The target is a YtkA-like domain-containing protein from Oceanithermus.

Target sequence: MRSAALFVTLVLLLAACKPTKAEPLDADVSITPWPPQVRPSLIAVRIPASLDVVSVKVVGDMTHAGMIPVEAEASRDEDGVWRVRDFDLNMRGDWILTVTAKDRQGKKYVKEVRFTIR

Starting nanobody, numbered sequentially along the chain: QVQLVETGGGLVQPGGSLRLSCTASGFDFDFYSMNWVRQAPGKGLEWLSGITSIVGRAYYADSVKGRFTISRDNAKNTLYLQMNSLQPDDTAVYFCAKPSPSYYTFGNLGGLDIWGQGTQVTVSS

Computed backbone of the complex, before any changes:
């Protein structure tokens, strides 16, 4: 069994590795078709390779009553772009897409994209 | 290894309040939305509420809107459900649940892949 010294080391590592807030995500986010419509849509997220991102999640929600949020993990294609191909933009109104990227160390980056479907 | 554990259930009189907790381990809690679902005796599963991961935006089924409040503390890997104005119809086993990573529309029970064991809530005079 490991000594008391190993226990102290593990506690310090856990404290150092738990970030409290996400940083802004340096990304270009596009929606196809454009202008956006009530239909399954392509969300494309372009992230600088220097961020070493390993996971991307897209959450769509709205501030309106009756909203049904949608979330999906994007797939990284061979061109390096992260895509969700059939993201359900399911009603007219003011949308918020929250794009969360996670790097290899588990650090999280967030970008909100606001748009209106008329 | 991936685990969700609900606590805080119990017996309460009509009109009373309870606060449920769900502690998560073995996965990256703040990367996923989290959900509460219940199953009343002899009934099917009913989705109650969900909360998005980083922004923490909350959503509710009509049956609990205004009485129940979902919240999360990502630093503690813990999900909460504050239940007020409880009625006998709220008697159920209450579960927290994590969505699968691929695709999840809030309220779609088939999109929830990891569930806790549940905690019993009984509302009776």
């Amino acid at each position: 069994m490991r000594s008391a010294a190993l226990f102290v080391t593990l506690v310090l590592l856990l404290a150092a590795c738990k970030p409290t807030k996400a940083e802004p995500l340096d990304a270009d986010v596009s929606i196809t078709p454009w202008p956006p419509q009530v239909r399954p849509s392509l969300i494309a997220v372009r992230i600088p390779a220097s961020l070493d991102v390993v996971s991307v999640k897209v959450v769509g929600d709205m501030t309106h009553a009756g909203m049904i949020p949608v979330e999906a993990e994007a797939s990284r294609d061979e061109d390096g772009v992260w895509r969700v191909r059939d993201f359900d933009l399911n009603m007219r109104g003011d949308w918020i897409l929250t794009v969360t990227a996670k790097d290899r160390q588990g650090k999280k980056y967030v970008k909100e994209v606001r748009f209106t479907i008329r | 290894q991936v685990q969700l554990v609900e606590t805080g259930g119990g017996l309460v009189q009509p009109g009373g309040s309870l606060r449920l907790s769900c502690t998560a381990s073995g996965f990256d809690f703040d990367f996923y939305s989290m959900n509460w679902v219940r199953q009343a005796p002899g009934k099917g599963l009913e989705w109650l509420s969900g909360i998005t991961s980083i922004v923490g935006r909350a959503y509710y089924a009509d049956s609990v809107k205004g009485r129940f409040t979902i919240s999360r503390d990502n630093a503690k890997n813990t999900l909460y459900l504050q239940m007020n104005s409880l009625q006998p119809d709220d008697t159920a086993v209450y579960f927290c649940a994590k969505p699968s990573p691929s695709y999840y529309t809030f309220g779609n029970l088939g999109g929830l892949d990891i569930w806790g064991q549940g905690t019993q809530v009984t509302v009776s005079s």

Every structure and every effect on binding here comes from a computer prediction, not a measurement.

True or false: would Y59M, written Y59->M + T105->R + F106->G with its two companions, cost the binder some of its binding? False; it is predicted to gain. In CDR2, M59 keeps the tyrosine's packing against target D61 and P69 but gives up M67. In CDR3, R105 only grazes target D86, and G106 loses the phenylalanine's packing and backbone hydrogen bond with target P69. The binder shifts, bringing its framework W47 onto target G66 and M67. That new seating may outweigh the losses, though no single substitution can take the credit. This variant becomes the parent sequence for the next trial.

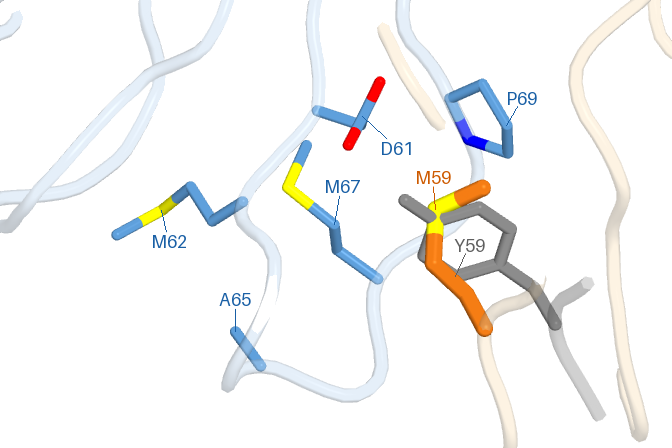
Y59->M near target D61, M67 and P69, with the old side chain gray, the new one orange and target residues blue. Dashes in these pictures mark polar contacts in a single prediction; the discussion ignores those that don't recur across predictions.

Does F31->L + S33->M + S102->Y hurt or help? It hurts predicted binding badly. In CDR1, F31 lies against target S55, K57, T100, K102 and K108, whereas leucine reaches only T100 and K108. Binder M33 gains packing but loses the serine's side-chain hydrogen bond to target E71, and binder W47 leaves target G66 and M67. A new backbone bond from binder Y102 to target E73 apparently cannot compensate, and the parent sequence stays.

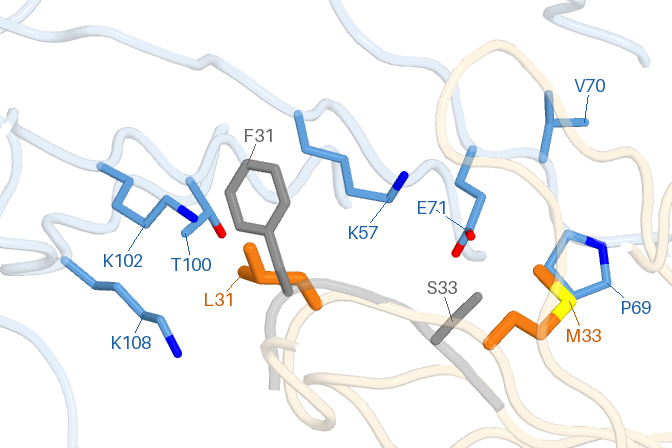
F31->L + S33->M among target K57, E71, T100 and K108.

If we swap in G106->M, does the binder hold on any differently? Yes, its modelled hold weakens. Methionine recovers the contacts with target P69 that the original phenylalanine made, but the pose moves and binder W47 comes off the target's G66, M67 and I68. Glycine's small size or flexibility probably suits this CDR3 position, and it stays.

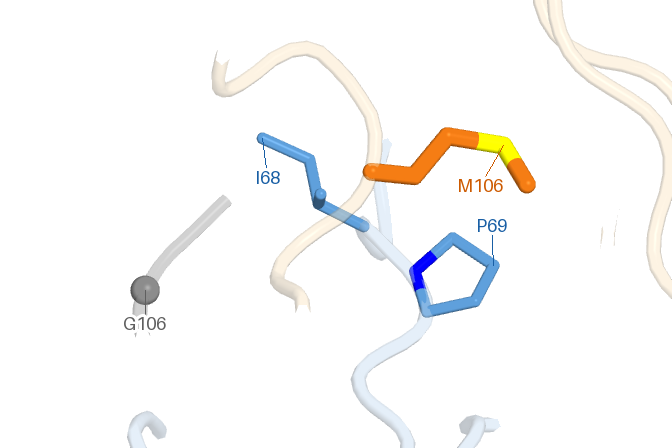
G106->M beside target I68 and P69, with the old binder overlaid on the new pose.

Assume V55->N + M59->Y + L109->F is introduced. Is binding predicted to drop? Yes, steeply. Binder Y59 rests on target I68 and P69 instead of D61 and P69, N55 only brushes target T98, and F109 finds no lasting partner. The pose shifts, and binder S33 loses its backbone bond to target E71. We cannot apportion the blame, and none of the three is kept.

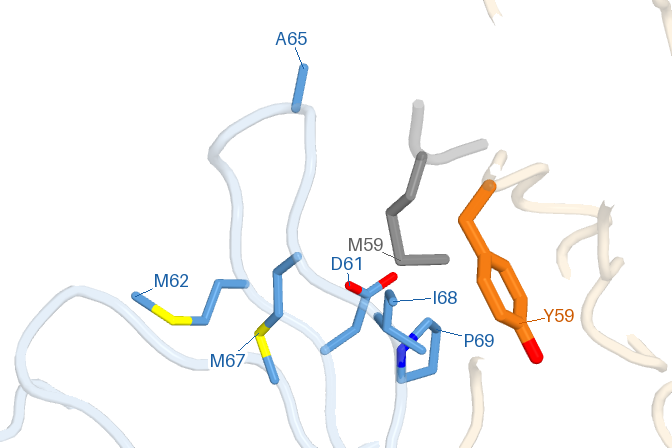
M59->Y with target D61, I68 and P69.

Does M59->Y + R105->T + G106->L make this a weaker binder? Yes, far weaker by prediction. No reliable pose emerges, so there are no new contacts to explain the result. Notice that this is the starting sequence with leucine in place of F106, so it lacks everything the first trial brought. It is set aside.

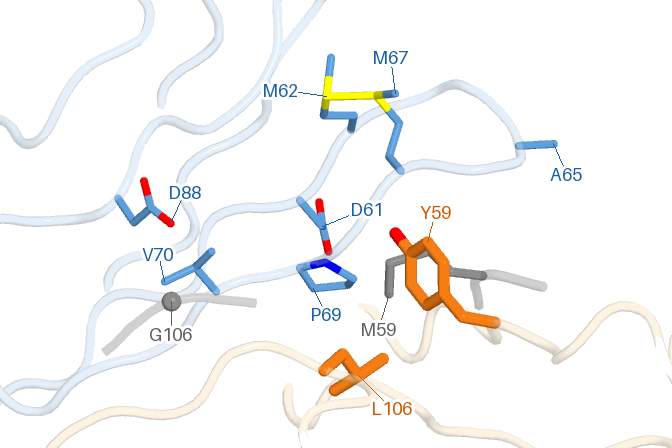
M59->Y + G106->L near target D61, P69, V70 and D88.

What does N35->L + I54->F + G107->L do to affinity? It reduces the predicted affinity. In CDR2, F54 keeps the isoleucine's contacts with target A22, K108 and V110 and adds K21. Binder L107 settles against target N90, while L35 stays marginal. These contacts do not explain the decline, a reminder that more packing need not mean a better design. The parent sequence stands.

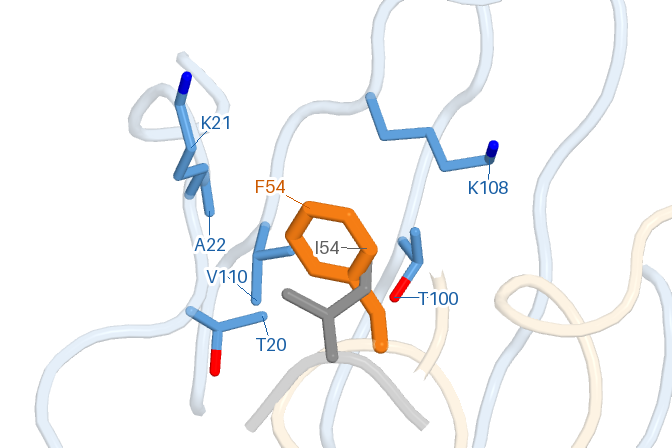
I54->F among target K21, A22, K108 and V110.

True or false: would S102->E + Y104->R + N108->S cost some binding? False; computed binding improves. All three lie in CDR3. Position 102 has no stable contact before or after, R104 gives up the tyrosine's light touch on target V70, E71 and A72, and S108 skims target I68 as asparagine does. Their direct contacts leave the gain unexplained, but all three join the parent sequence.

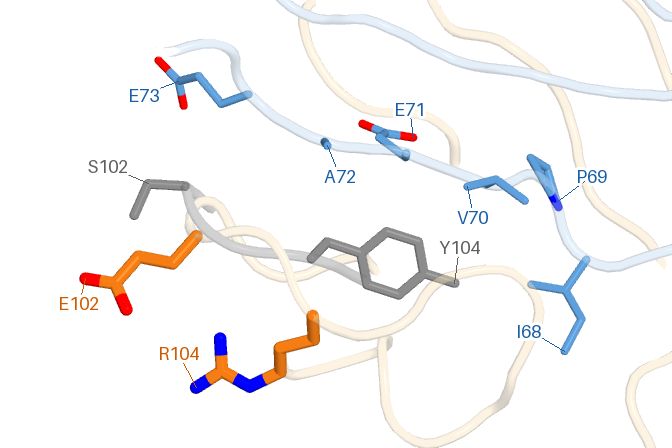
Y104->R + S102->E alongside target V70, E71, A72 and E73.

Would you say F31->R + T52->Y + R105->L hurts or helps? It greatly hurts predicted binding, leaving no dependable pose. In the parent sequence, binder F31 lies against target K57, K102 and K108, where arginine would plausibly meet repulsion. Binder R105 now forms a salt bridge with target D88, which leucine cannot make, and tyrosine adds bulk near target V59. Any of these could matter, and none is carried forward.

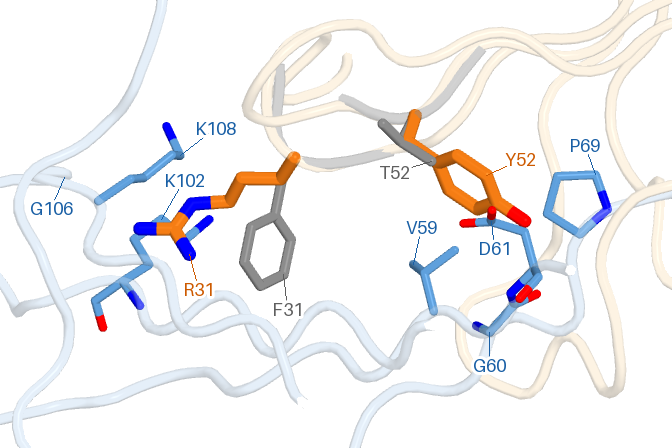
F31->R + T52->Y overlaid on the earlier pose, near target V59, D61, K102 and K108.

If we swap in S33->H alone, does the hold change? Yes, the predicted hold falls sharply, and the binder cannot be placed with confidence. The serine in CDR1 hydrogen-bonds to target E71 through both its side chain and a backbone contact. Histidine can make hydrogen bonds too, so the likely trouble is fitting its ring into that space. Serine stays.

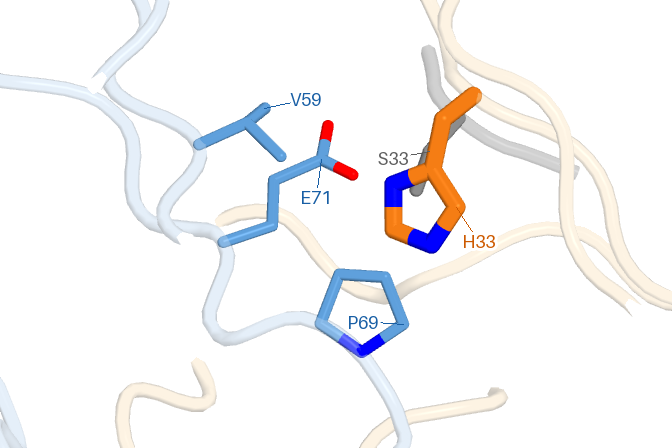
S33->H beside target V59, P69 and E71.

Suppose we introduce D30->Q. Is binding predicted to drop? Yes, by a lot. The binder's aspartate packs against target K108 and forms a salt bridge with it, while neutral glutamine merely grazes target T20. Next door, binder F31 loses target S55 and K102. This lone substitution suggests that the charge pair both attracts the target and helps seat CDR1, and D30 is retained.

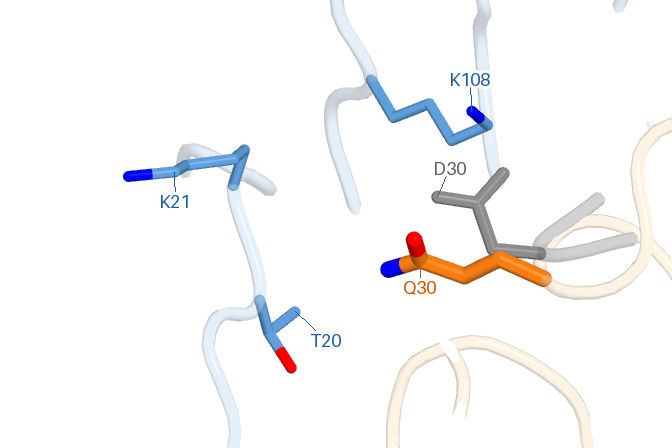
D30->Q with target T20, K21 and K108.

Does D28->M + Y32->T + R105->G weaken the binder? Yes, the modelled loss is large. Binder D28 forms salt bridges with target K102 and K108, whereas methionine only rests against K102. Binder G105 forfeits the bridge to target D88, and position 32 is peripheral either way. Lost charge pairing is the likely cause, though we cannot say which pair matters most. The parent sequence is unchanged.

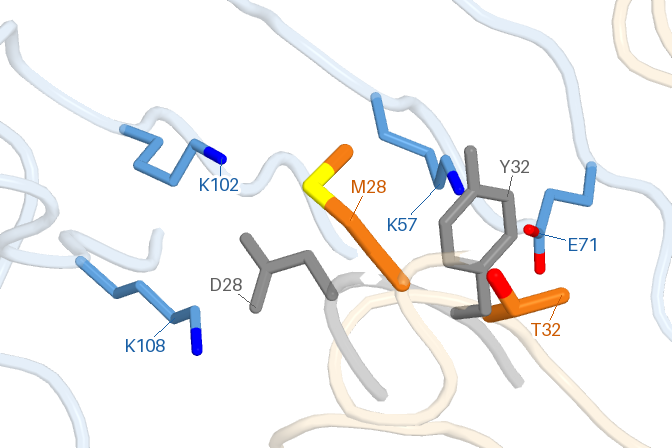
D28->M + Y32->T near target K57, E71, K102 and K108.

Here is a basic question: what does S108->M do to affinity? It is predicted to lower it. Serine and methionine at this CDR3 position both make only glancing contact with target I68, so the contacts offer no explanation. Serine remains.

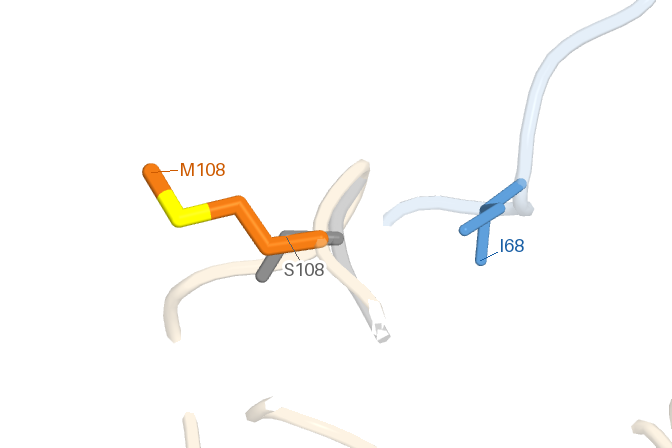
S108->M next to target I68.

True or false: would F31->N + I54->M + G106->A cost binding? True, and the predicted cost is heavy. Binder N31 keeps the backbone bond to target K57, but the ring's broad packing shrinks to that residue alone. Binder M54 trades target A22 for T100, and A106 meets target V70. Losing the aromatic surface is a reasonable suspect, although this trial does not isolate it. All three are dropped.

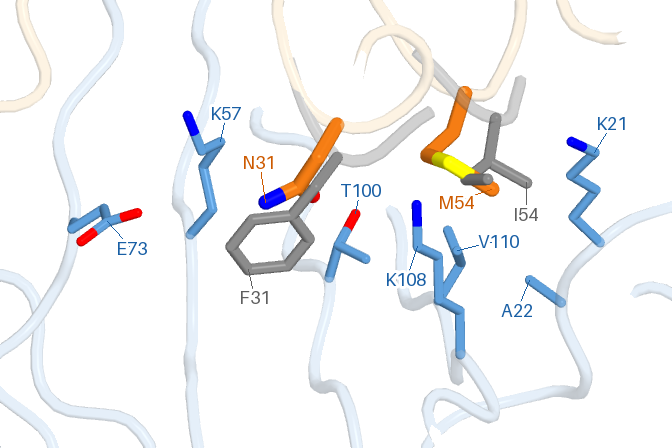
F31->N + I54->M among target A22, K57, T100, K108 and V110.

Does T52->V hurt or help? It helps, according to the prediction. Threonine in CDR2 hardly reaches target V59 and D61. Valine, with a methyl in place of the hydroxyl, packs against target V59 and T98, and binder V55 now also rests on T98. This patch of target strands seems to prefer a nonpolar group of about the same size. V52 enters the parent sequence.

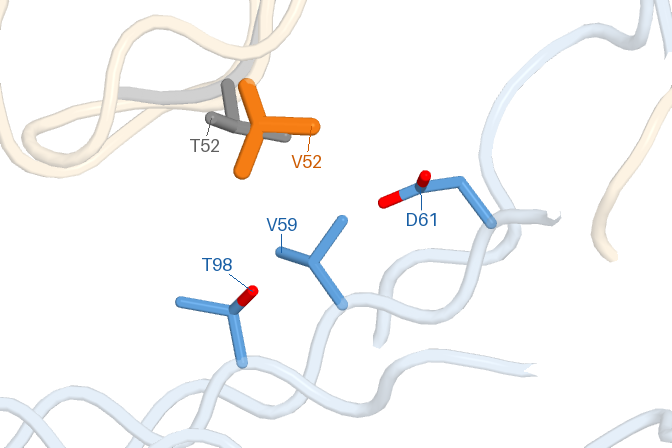
T52->V with target V59, D61 and T98.

If we swap in S33->K + R57->Y + P99->N, does the binder hold on differently? Yes, its expected hold is much poorer, with no trustworthy pose. In the parent sequence, binder R57 forms salt bridges with target D61 and E112 and a hydrogen bond with T98, while binder S33 and P99 both meet target E71. Tyrosine lacks the charge for those bridges, and lysine may be too long for the serine's place despite complementing E71. The variant is discarded.

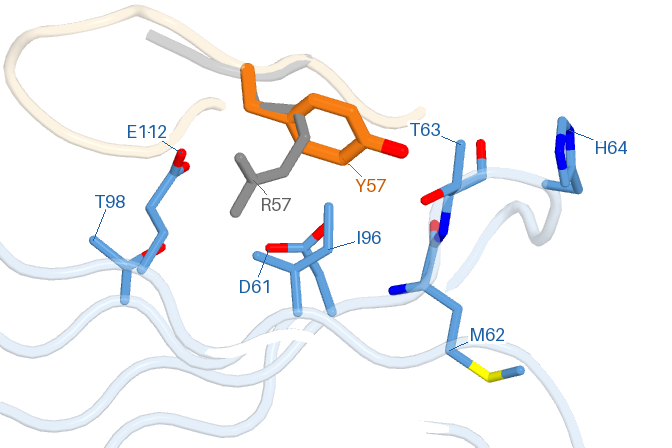
R57->Y overlaid on the earlier pose, near target D61, I96, T98 and E112.

Assume F31->Q + N35->F + G106->R goes in. Is binding predicted to drop? Yes, markedly. Binder Q31 keeps the backbone bond to target K57 but packs only against K108, and binder D28 loses its bridge to that same K108. Binder F35 gains packing on target P69, and R106 a backbone bond to target D88. A loosened CDR1 may outweigh those additions, and the parent sequence stays.

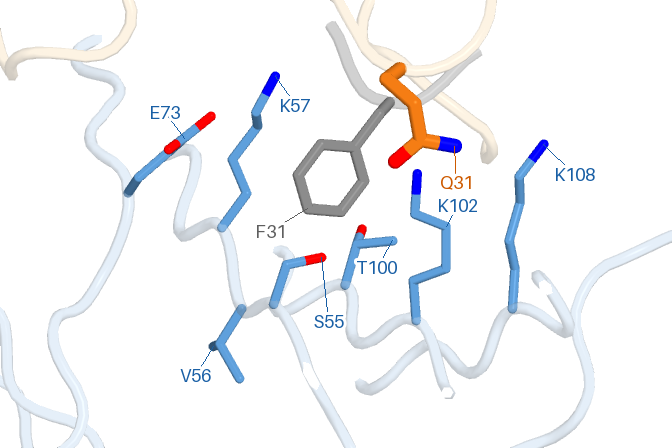
F31->Q among target S55, K57, T100 and K108.

Does S33->A make this a weaker binder? Yes, it is predicted to be weaker. Alanine preserves the backbone bond to target E71 but has no hydroxyl for the second hydrogen bond. The penalty is milder than histidine's, suggesting that the hydroxyl is useful and that small size matters as well. Serine is kept.

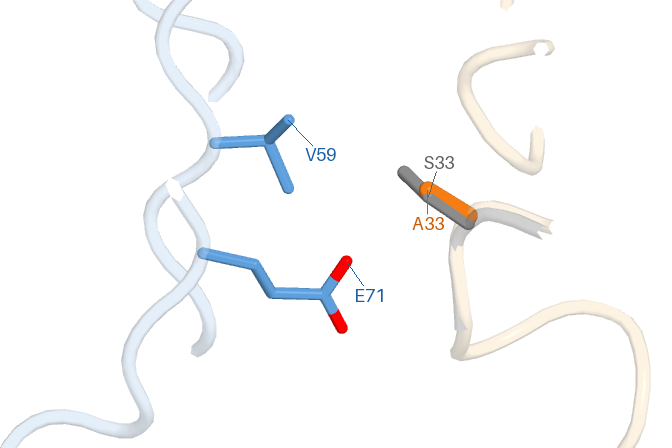
S33->A beside target V59 and E71.

The best design therefore carries T52->V + Y59->M + S102->E + Y104->R + T105->R + F106->G + N108->S. Its interface is confidently modelled, and its predicted binding is far better than the starting nanobody's.

Final sequence: QVQLVETGGGLVQPGGSLRLSCTASGFDFDFYSMNWVRQAPGKGLEWLSGIVSIVGRAMYADSVKGRFTISRDNAKNTLYLQMNSLQPDDTAVYFCAKPSPEYRRGGSLGGLDIWGQGTQVTVSS

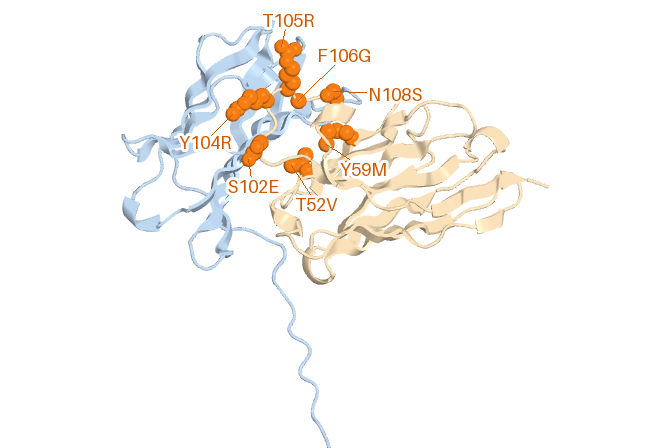
The whole final complex, with the target pale blue, the binder pale orange and side chains that differ from the start as orange spheres.

So what does this target want from a binder? In CDR1, the predictions favor acidic residues at 28 and 30 facing the target's K102 and K108 patch, an aromatic ring at 31 spread over target K57, T100 and K108, and a small hydroxyl at 33 for target E71. Single substitutions support the choices at 30 and 33, while the evidence for 28 and 31 comes from combinations.

In CDR2, they favor a compact nonpolar side chain at 52 against target V59 and T98. The best model also has hydrophobic I54 and M59, and a positive R57 paired with target D61 and E112, though none is tested alone. In CDR3, glycine is preferred at 106, in a pose that lets framework W47 cover the target loop from G66 to I68.

The predictions argue against neutralizing the binder's salt bridges, replacing the ring at 31, enlarging 33 or 106, and putting methionine at 108. They also discourage adding bulk merely to gain contacts, since new packing at one position often comes with losses at others.